Substitutions in a nanobody designed against RNA 2',3'-cyclic phosphodiesterase

Target, an RNA 2',3'-cyclic phosphodiesterase from the Terrabacteria group: MRLFVAINFDQNVKDYLSEVQALVRSTAFKGNYTLYDNFHLTLRFLGEFPEGEVDTFCDCLDELACDAKPFTIRIGDINSFNRKDKHIVYVDVTENKEELYKLAKKLNEIIDKTIEVEDKTPFKPHITIGREVVFKNMQTALNVAPYPHPILVNEVSLMLSSRNKHNVLTYTPLYTVRLGEE

Starting binder, a 125-residue nanobody (VHH): QVQLVESGGGSVQAGGSLRLSCAASGTISNLKLMGWFRQAPGKEREGVAALNLVVDFAYYADSVKGRFTVSLDNAKNTVYLQMNSLKPEDTALYYCAATASTNGRWNRLKSYDYWGQGTQVTVSA

Modelled complex:
Amino acid sequence: MRLFVAINFDQNVKDYLSEVQALVRSTAFKGNYTLYDNFHLTLRFLGEFPEGEVDTFCDCLDELACDAKPFTIRIGDINSFNRKDKHIVYVDVTENKEELYKLAKKLNEIIDKTIEVEDKTPFKPHITIGREVVFKNMQTALNVAPYPHPILVNEVSLMLSSRNKHNVLTYTPLYTVRLGEE
Amino acid sequence: QVQLVESGGGSVQAGGSLRLSCAASGTISNLKLMGWFRQAPGKEREGVAALNLVVDFAYYADSVKGRFTVSLDNAKNTVYLQMNSLKPEDTALYYCAATASTNGRWNRLKSYDYWGQGTQVTVSA
């Protein structure tokens, strides 16, 4: 099972992300754009694990929920990671990024003392909206209004990455914890 | 409201097999998880197996892995527990449970909103 730990968003946030994505799409020749239901903020990639290890990660999330408190963030700004001529385009976190770093650090400490995970990619808070994006004009500035509300971060989910019966990449929550619960 | 009705319990010799059924009715379209719990005399109710209804995978307690199999018949809205290689320690009252939430853990009682009445399984030495 291909697993990761993430923060998910409500419909209002996903509608905003979809609008930003549409603007990016209009400025590009092609790209692999994140499906509406797949918008998320990854806290930790885990990789491939047998079904029997799902409970181990659930235990890690239970411990995280006891140690971490809810907080708010704000999102906005379009940014990208350049990989040759193809871009990973994302919406950035513009306020309270430090609370996300603290949460990710707590999560990593709990996981790393419990089970060996090969992926050591440093945490960088971002919300991917497109991959392999090829811009029509590399100098085009994209201006979007930031999302106008604070976003409550009070839940963390263990996610399954799989393909459905139509071969569509799908991210499915397997287990969700609420932060600050004992 | 969701109603769950278990069936298929009974008495069997050690090494034998039984298949439990849990028929679900009512507002079942939003269920995310259905599972089996059991309670032996003098013990707490414990999770046995569960099926994620959104993706095709199952959870099992370590004590039943390789012996029990949970499955779904979508046409009948029925979850089955196939119990093979039964042992005396599998003797218990078996309950079906369901929830529409992803906030619950598959083996935690409080994760489930709907419960059946239970069906008795007795395994003799």
């Amino acid at each position: 099972m291909r697993l990761f730990v993430a923060i998910n968003f409500d419909q209002n946030v996903k509608d905003y992300l979809s609008e930003v994505q549409a603007l990016v799409r209009s400025t590009a020749f092609k790209g692999n754009y994140t499906l509406y239901d797949n918008f998320h903020l990854t806290l930790r990639f885990l990789g491939e694990f047998p079904e029997g290890e799902v409970d181990t990660f659930c235990d890690c999330l239970d411990e995280l929920a006891c140690d971490a408190k809810p907080f708010t963030i704000r999102i906005g700004d379009i940014n990208s990671f350049n990989r040759k001529d193809k871009h990973i385009v994302y919406v950035d976190v513009t306020e309270n990024k430090e609370e996300l770093y603290k949460l990710a650090k707590k999560l990593n400490e709990i996981i790393d003392k419990t089970i060996e995970v090969e992926d050591k990619t440093p945490f960088k808070p971002h919300i991917t909206i497109g991959r392999e994006v090829v811009f029509k004009n590399m100098q085009t500035a994209l201006n979007v209004a930031p999302y106008p509300h604070p976003i409550l971060v009070n839940e963390v989910s263990l996610m399954l990455s799989s393909r459905n019966k139509h071969n569509v990449l799908t991210y499915t929550p397997l287990y969700t914890v609420r932060l600050g619960e004992e | 409201q969701v109603q769950l009705v278990e069936s298929g319990g009974g008495s069997v010799q050690a090494g034998g097999s039984l298949r439990l059924s849990c028929a679900a009715s009512g507002t079942i379209s939003n269920l995310k998880l259905m599972g089996w719990f059991r309670q032996a005399p003098g013990k707490e109710r414990e999770g046995v197996a569960a099926l994620n209804l959104v993706v095709d995978f199952a959870y099992y307690a370590d004590s039943v892995k390789g012996r029990f199999t949970v499955s779904l018949d979508n046409a009948k809205n029925t979850v089955y527990l196939q119990m093979n290689s039964l042992k005396p320690e599998d003797t218990a009252l078996y309950y079906c449970a369901a929830t529409a939430s992803t906030n619950g853990r598959w083996n935690r009682l409080k994760s489930y909103d709907y419960w059946g009445q239970g069906t008795q399984v007795t395994v003799s030495a």

The target site has a helical side, where V54 and C58 lie among the acidic E51, D55, D59 and D62, and a strand side, made of M1, E155, L160 and T172 to R178. The binder meets it with CDR2 and CDR3. Numbering is sequential along each chain, with no antibody scheme.

All structures and outcomes here are computed, and none is measured. Each variant is made from the best design so far, called the parent, and compared with it. Substitutions are always in the binder.

1. Does the F57->H variant retain, exceed or fall short of the parent's binding? Prediction: It falls short, and the parent stays. In CDR2, F57 rests against target M1, E51 and L174. With histidine there, the binder cannot be placed reliably on the target. A smaller, more polar ring probably makes a poorer partner for methionine and leucine.

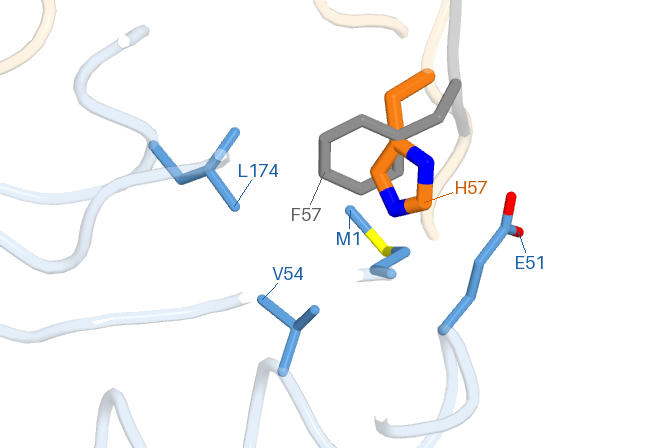
F57->H overlaid on the parent's pose near target M1, E51, V54 and L174, with the old side chain gray, the new one orange and target residues blue. These views use one predicted model apiece and draw its polar contacts as dashes; the text goes by what most predictions agree on, which may be fewer bonds.

2. If R105->H is made, does binding to the target suffer? Prediction: Yes, binding is expected to suffer, so arginine is kept. R105 in CDR3 forms salt bridges with target D55, D59 and D62 and lies against C58 and Y175. The variant has no dependable modelled position. Histidine is shorter and mostly uncharged, so it likely lacks the reach and charge that this acidic patch rewards.

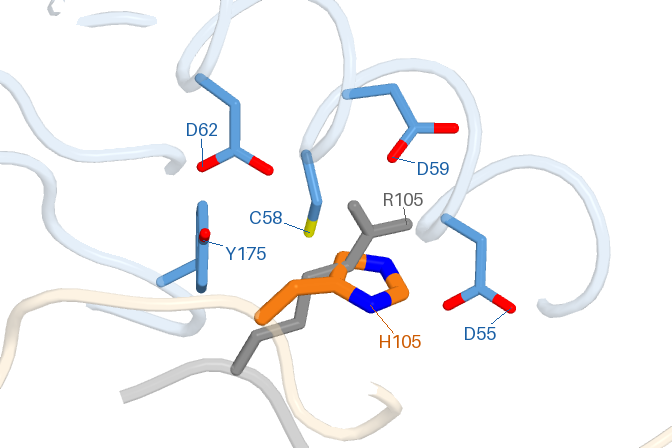
R105->H beside target D55, C58, D59, D62 and Y175.

3. Does F57->L render the binder less effective at binding the target? Prediction: No, it is modelled as more effective and becomes the parent. Leucine keeps this CDR2 position against target M1 and E51, and exchanges contact with target L174 for V54. It is still hydrophobic, and its branched tip may fit this surface better than a flat ring.

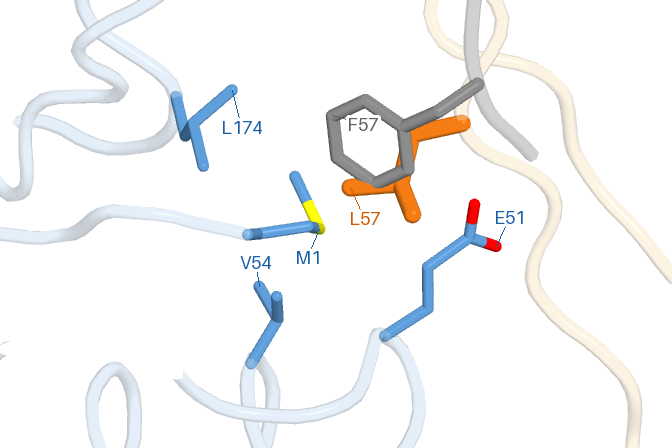
F57->L among target M1, E51, V54 and L174.

4. Is the N52->I + T102->N variant predicted to bind more strongly? Prediction: No, it appears comparable, and the parent stays. Position 52 in CDR2 only grazes target L174 with either side chain. In CDR3, N102 keeps the backbone-to-backbone hydrogen bond with target T176 but loses threonine's additional hydrogen bond to it. That bond may matter little, though the substitutions are not tested separately.

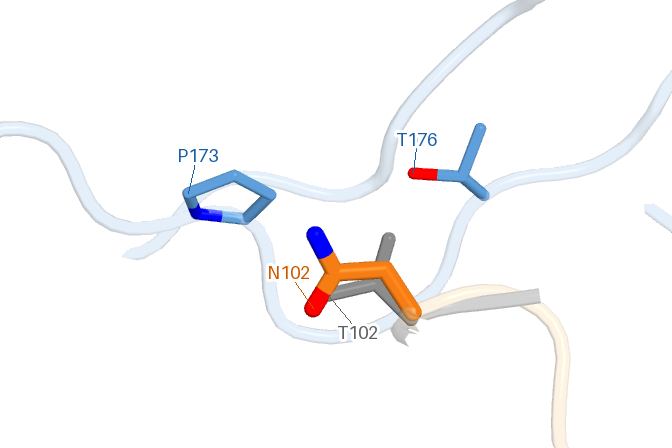
T102->N beside target P173 and T176.

5. With respect to the target, is L57->T an improvement on the parent? Prediction: No, it is a large step backward, and leucine stays. L57 nestles against target M1, E51 and V54, whereas the threonine variant yields no trustworthy complex. Threonine is probably too short and polar for this spot, in line with the histidine result.

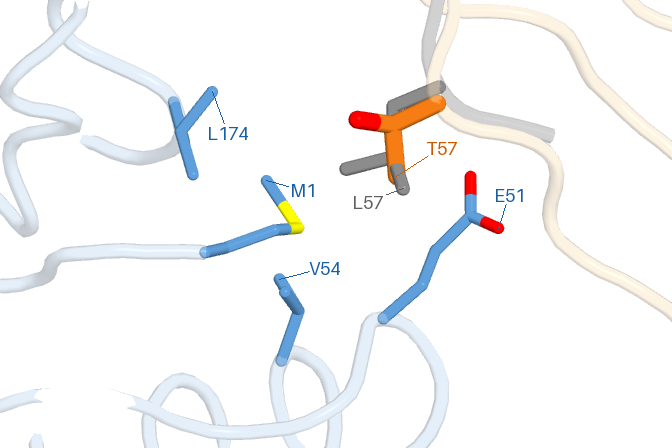
L57->T near target M1, E51, V54 and L174.

6. Does V55->L + L57->V + R105->S retain, exceed or fall short of the parent's binding? Prediction: It falls far short and is dropped. In the parent's CDR2, V55 touches target L160, T172 and L174, and L57 touches target M1, E51 and V54, while R105 in CDR3 bridges the aspartates. The variant's placement is uncertain. Losing arginine's charge is a plausible cause, but either CDR2 substitution could contribute.

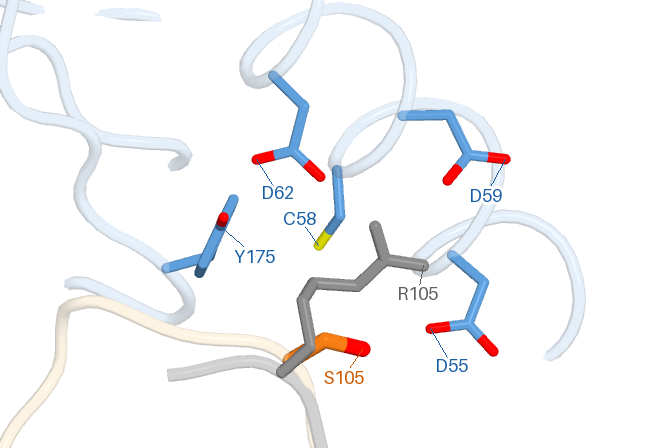
R105->S overlaid on the parent's pose, with target D55, C58, D59, D62 and Y175.

7. If G104->A + W106->R + R108->K is made, does binding suffer? Prediction: Yes, computed binding suffers, and the parent keeps its CDR3. Position 104 skims target Y175 before and after. R106 replaces tryptophan's hydrogen bond to target D55 with salt bridges to E51 and D55, while K108 loses arginine's salt bridge to target D62.

Elsewhere, binder N103 gains a hydrogen bond to target Y175, but L57 leaves target V54, T102 loses its additional bond to target T176, and R105 loses its bridge to target D55. The new arginine may compete with R105, so added positive charge need not help even on an acidic surface.

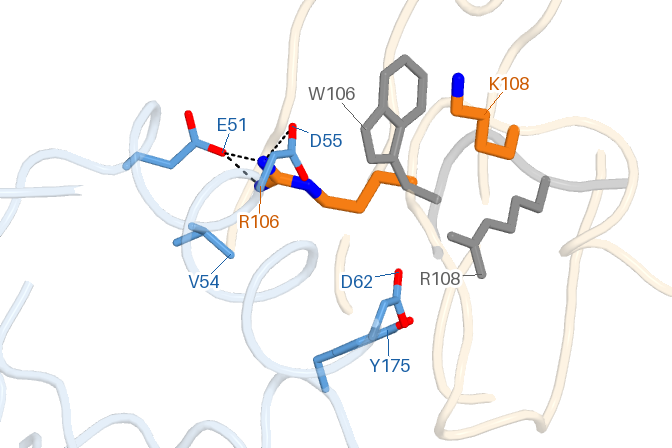
W106->R + R108->K with target E51, V54, D55, D62 and Y175.

8. Does Y59->I render the binder less effective? Prediction: Yes, it is expected to be far less effective, and tyrosine stays. Y59 in CDR2 only brushes target V54 and D55 in the parent, yet the variant cannot be positioned with confidence. Such light contacts do not explain so large a loss. The ring may help support the binder's own loops.

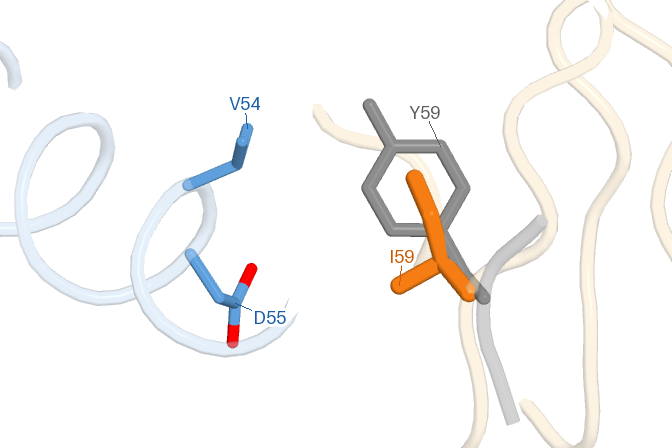
Y59->I beside target V54 and D55.

9. Is the M34->V variant predicted to bind more strongly? Prediction: No, it appears comparable and is not carried forward. Neither side chain at this CDR1 position makes lasting contact with the target. Binder T102 again loses its additional hydrogen bond to target T176, further suggesting that this bond is dispensable.

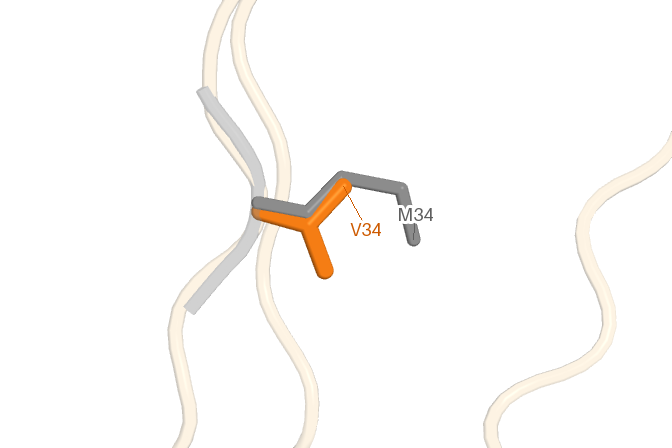
M34->V, with no target residue close enough to be drawn.

10. Against this target, is L57->M + G104->A an improvement on the parent? Prediction: No, it is roughly equal, and the parent stays. M57 meets target M1, E51 and V54 as leucine does, and A104, like glycine, hardly reaches target Y175. Flexible, nonpolar methionine seems a workable stand-in, although the substitutions could be offsetting each other.

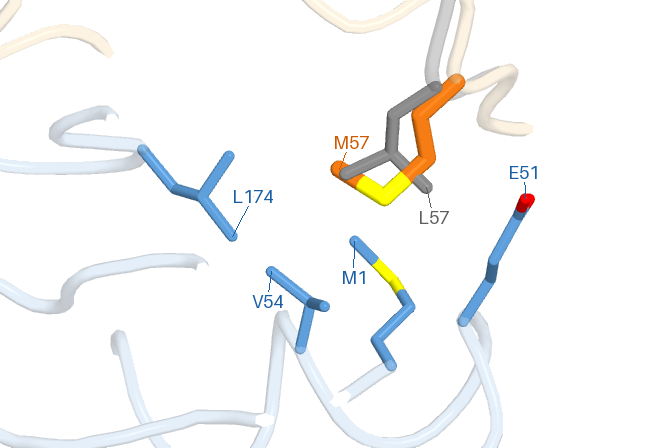
L57->M among target M1, E51, V54 and L174.

11. Does L57->Y + Y59->W retain, exceed or fall short of the parent's binding? Prediction: It falls far short and is discarded. The parent has L57 against target M1, E51 and V54, with Y59 lightly touching target V54 and D55. No reliable arrangement emerges for the variant. Enlarging both CDR2 side chains may crowd the helix, but neither can be blamed alone.

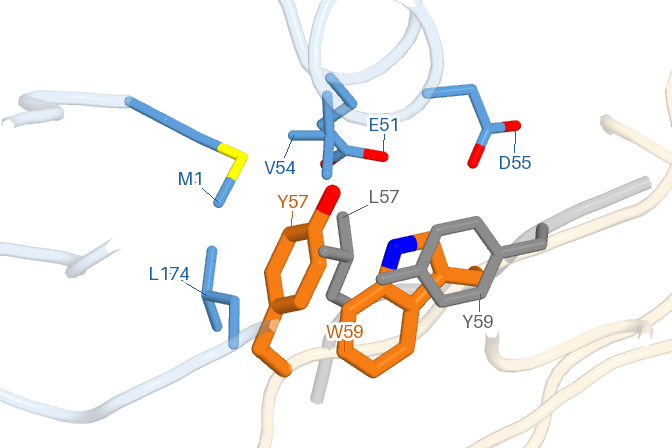
L57->Y + Y59->W near target M1, E51, V54, D55 and L174.

12. If T102->V + N103->H is made, does binding suffer? Prediction: No, binding is expected to improve, and this becomes the parent. V102 keeps the backbone pairing with target T176 and replaces threonine's additional hydrogen bond with packing. Where N103 simply rests on target T176, H103 also hydrogen-bonds to its backbone, and it both packs against and hydrogen-bonds to target E155 and R178. Histidine can donate and accept hydrogen bonds, which plausibly extends CDR3's hold on the strands, though valine may share the credit.

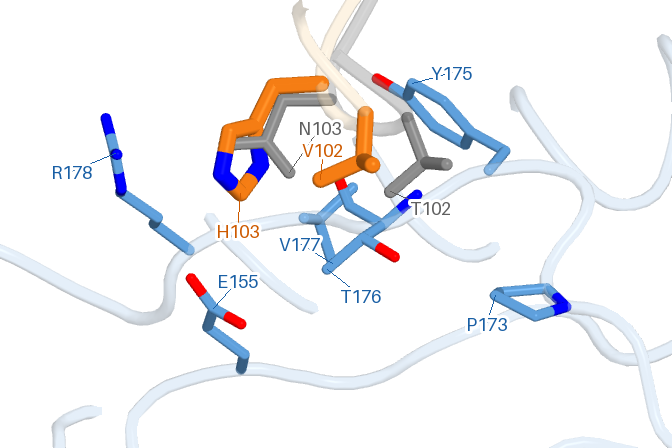
T102->V + N103->H with target E155, P173, Y175, T176, V177 and R178.

13. Does R105->W + R108->Y render the binder less effective? Prediction: Yes, it is modelled as far less effective, and both arginines stay. In the parent, R105 pairs with target D55, D59 and D62, and R108 with target D62. The variant finds no convincing position. Neutral aromatic rings cannot form those salt bridges, which likely leaves the acidic helix without a partner.

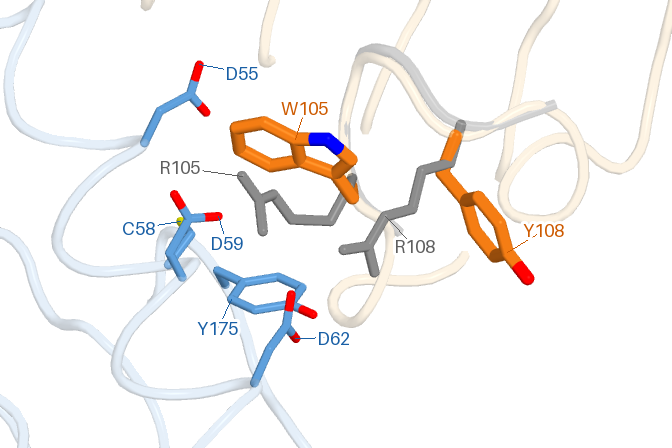
R105->W + R108->Y overlaid on the parent's pose, with target D55, C58, D59, D62 and Y175.

14. Is K32->F + N107->H + S111->D predicted to bind more strongly? Prediction: Yes, it appears to, and all three are carried forward. In CDR1, K32 has no stable target contact, whereas F32 settles against target L174. CDR3 positions 107 and 111 make no lasting contact before or after, but binder R108 gains a hydrogen bond to target Y175. The new hydrophobic contact is the most direct explanation, although the CDR3 substitutions may help by adjusting that loop.

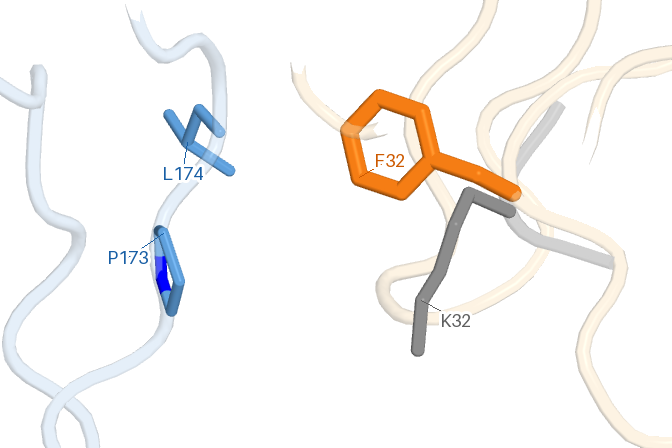
K32->F beside target P173 and L174.

15. With respect to the target, is Y59->K + G104->Q + R105->F an improvement? Prediction: No, it is a large step backward, and the parent stays. The parent's Y59 leans on target V54, G104 skims target Y175, and R105 engages the aspartates. The variant's contacts are too uncertain to read. Positions 59 and 105 have each fared worse when changed alone, so both are suspects, and glutamine's role is unknown.

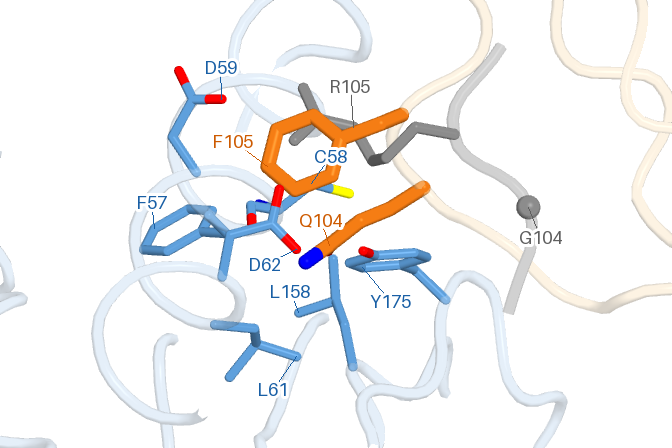
G104->Q + R105->F overlaid on the parent's pose, with the target's F57, C58, D59, L61, D62, L158 and Y175.

16. Does F32->L + V102->T + G104->E retain, exceed or fall short of the parent's binding? Prediction: It falls far short and is set aside. L32 loses phenylalanine's contact with target L174, T102 keeps the backbone pairing with target T176 without valine's packing, and E104 only grazes target Y175, as glycine does. Binder V55 also leaves target L174, and H103 loses its hydrogen bonds to target R178 and the T176 backbone. The strand side seems to loosen broadly, and glutamate may be unwelcome near the acidic helix, but no single cause is isolated.

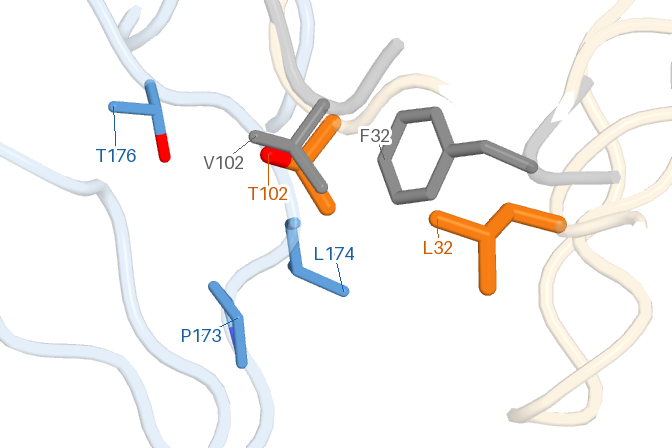
F32->L + V102->T with target P173, L174 and T176.

17. If V102->T + H103->S is made, does binding suffer? Prediction: Yes, computed binding suffers, and the parent stays. T102 keeps the backbone pairing and trades packing for a hydrogen bond to target T176. S103 still bonds to the T176 backbone but gives up histidine's packing and its bonds to target E155 and R178. Serine is probably too short to span these residues, though position 102 may also contribute.

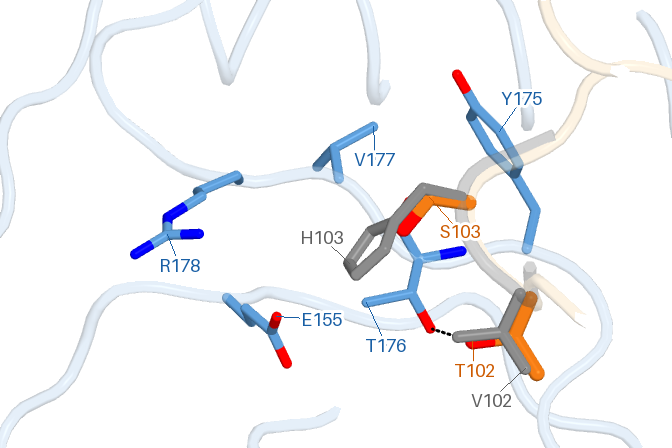
V102->T + H103->S with target E155, Y175, T176, V177 and R178.

18. Does G104->A render the binder less effective? Prediction: No, it is modelled as more effective and is kept. Both residues make only glancing contact with target Y175, so the contacts do not explain the gain. Alanine restricts the backbone more than glycine and may steady CDR3 between H103 and R105. Variants 7 and 10 include the same substitution without a gain, but with other changes and on an earlier parent.

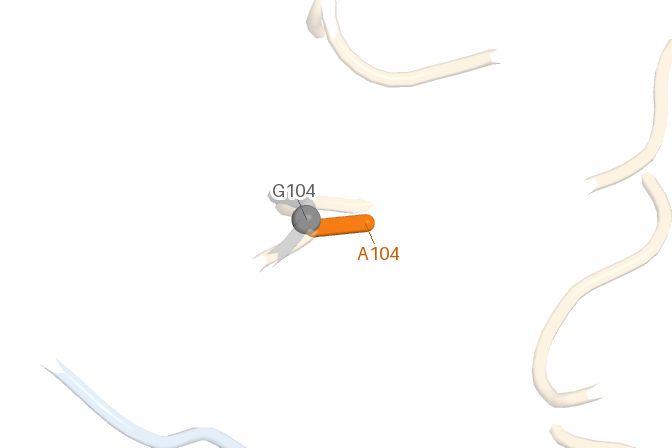
G104->A, with no target residue near enough to be drawn.

Variant 18 is the best design overall and is predicted to bind far better than the start. It carries K32->F + F57->L + T102->V + N103->H + G104->A + N107->H + S111->D, and its interface is modelled with confidence.

Final sequence: QVQLVESGGGSVQAGGSLRLSCAASGTISNLFLMGWFRQAPGKEREGVAALNLVVDLAYYADSVKGRFTVSLDNAKNTVYLQMNSLKPEDTALYYCAATASVHARWHRLKDYDYWGQGTQVTVSA

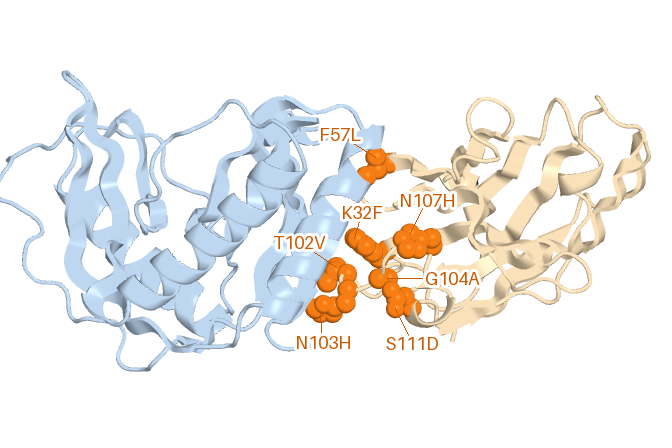
The whole final complex, with the target pale blue, the binder pale orange and side chains that differ from the start as orange spheres.

What does this target want from a binder? On the helical side, the predictions favor arginine at binder position 105, reaching target D55, D59 and D62. They also favor keeping its neighbors W106 and R108, which in the final design hydrogen-bond to target D55 and Y175 respectively. In CDR2, they favor tyrosine at 59 and a medium-sized nonpolar residue at 57, where leucine beats phenylalanine and methionine appears tolerated.

On the strand side, they favor backbone pairing between binder position 102 and target T176, with V102 and H103 together, histidine reaching target R178, and a small alanine at 104. Binder V54 and V55 cover target T172, and F32, which arrives together with H107 and D111, adds a ring against target L174.

The predictions argue against replacing binder R105 or Y59 and against polar residues at 57. On the weaker evidence of combined substitutions, they also disfavor enlarging 57 and 59 together, shrinking 32 or 103, placing glutamate or glutamine at 104, and pairing arginine at 106 with lysine at 108.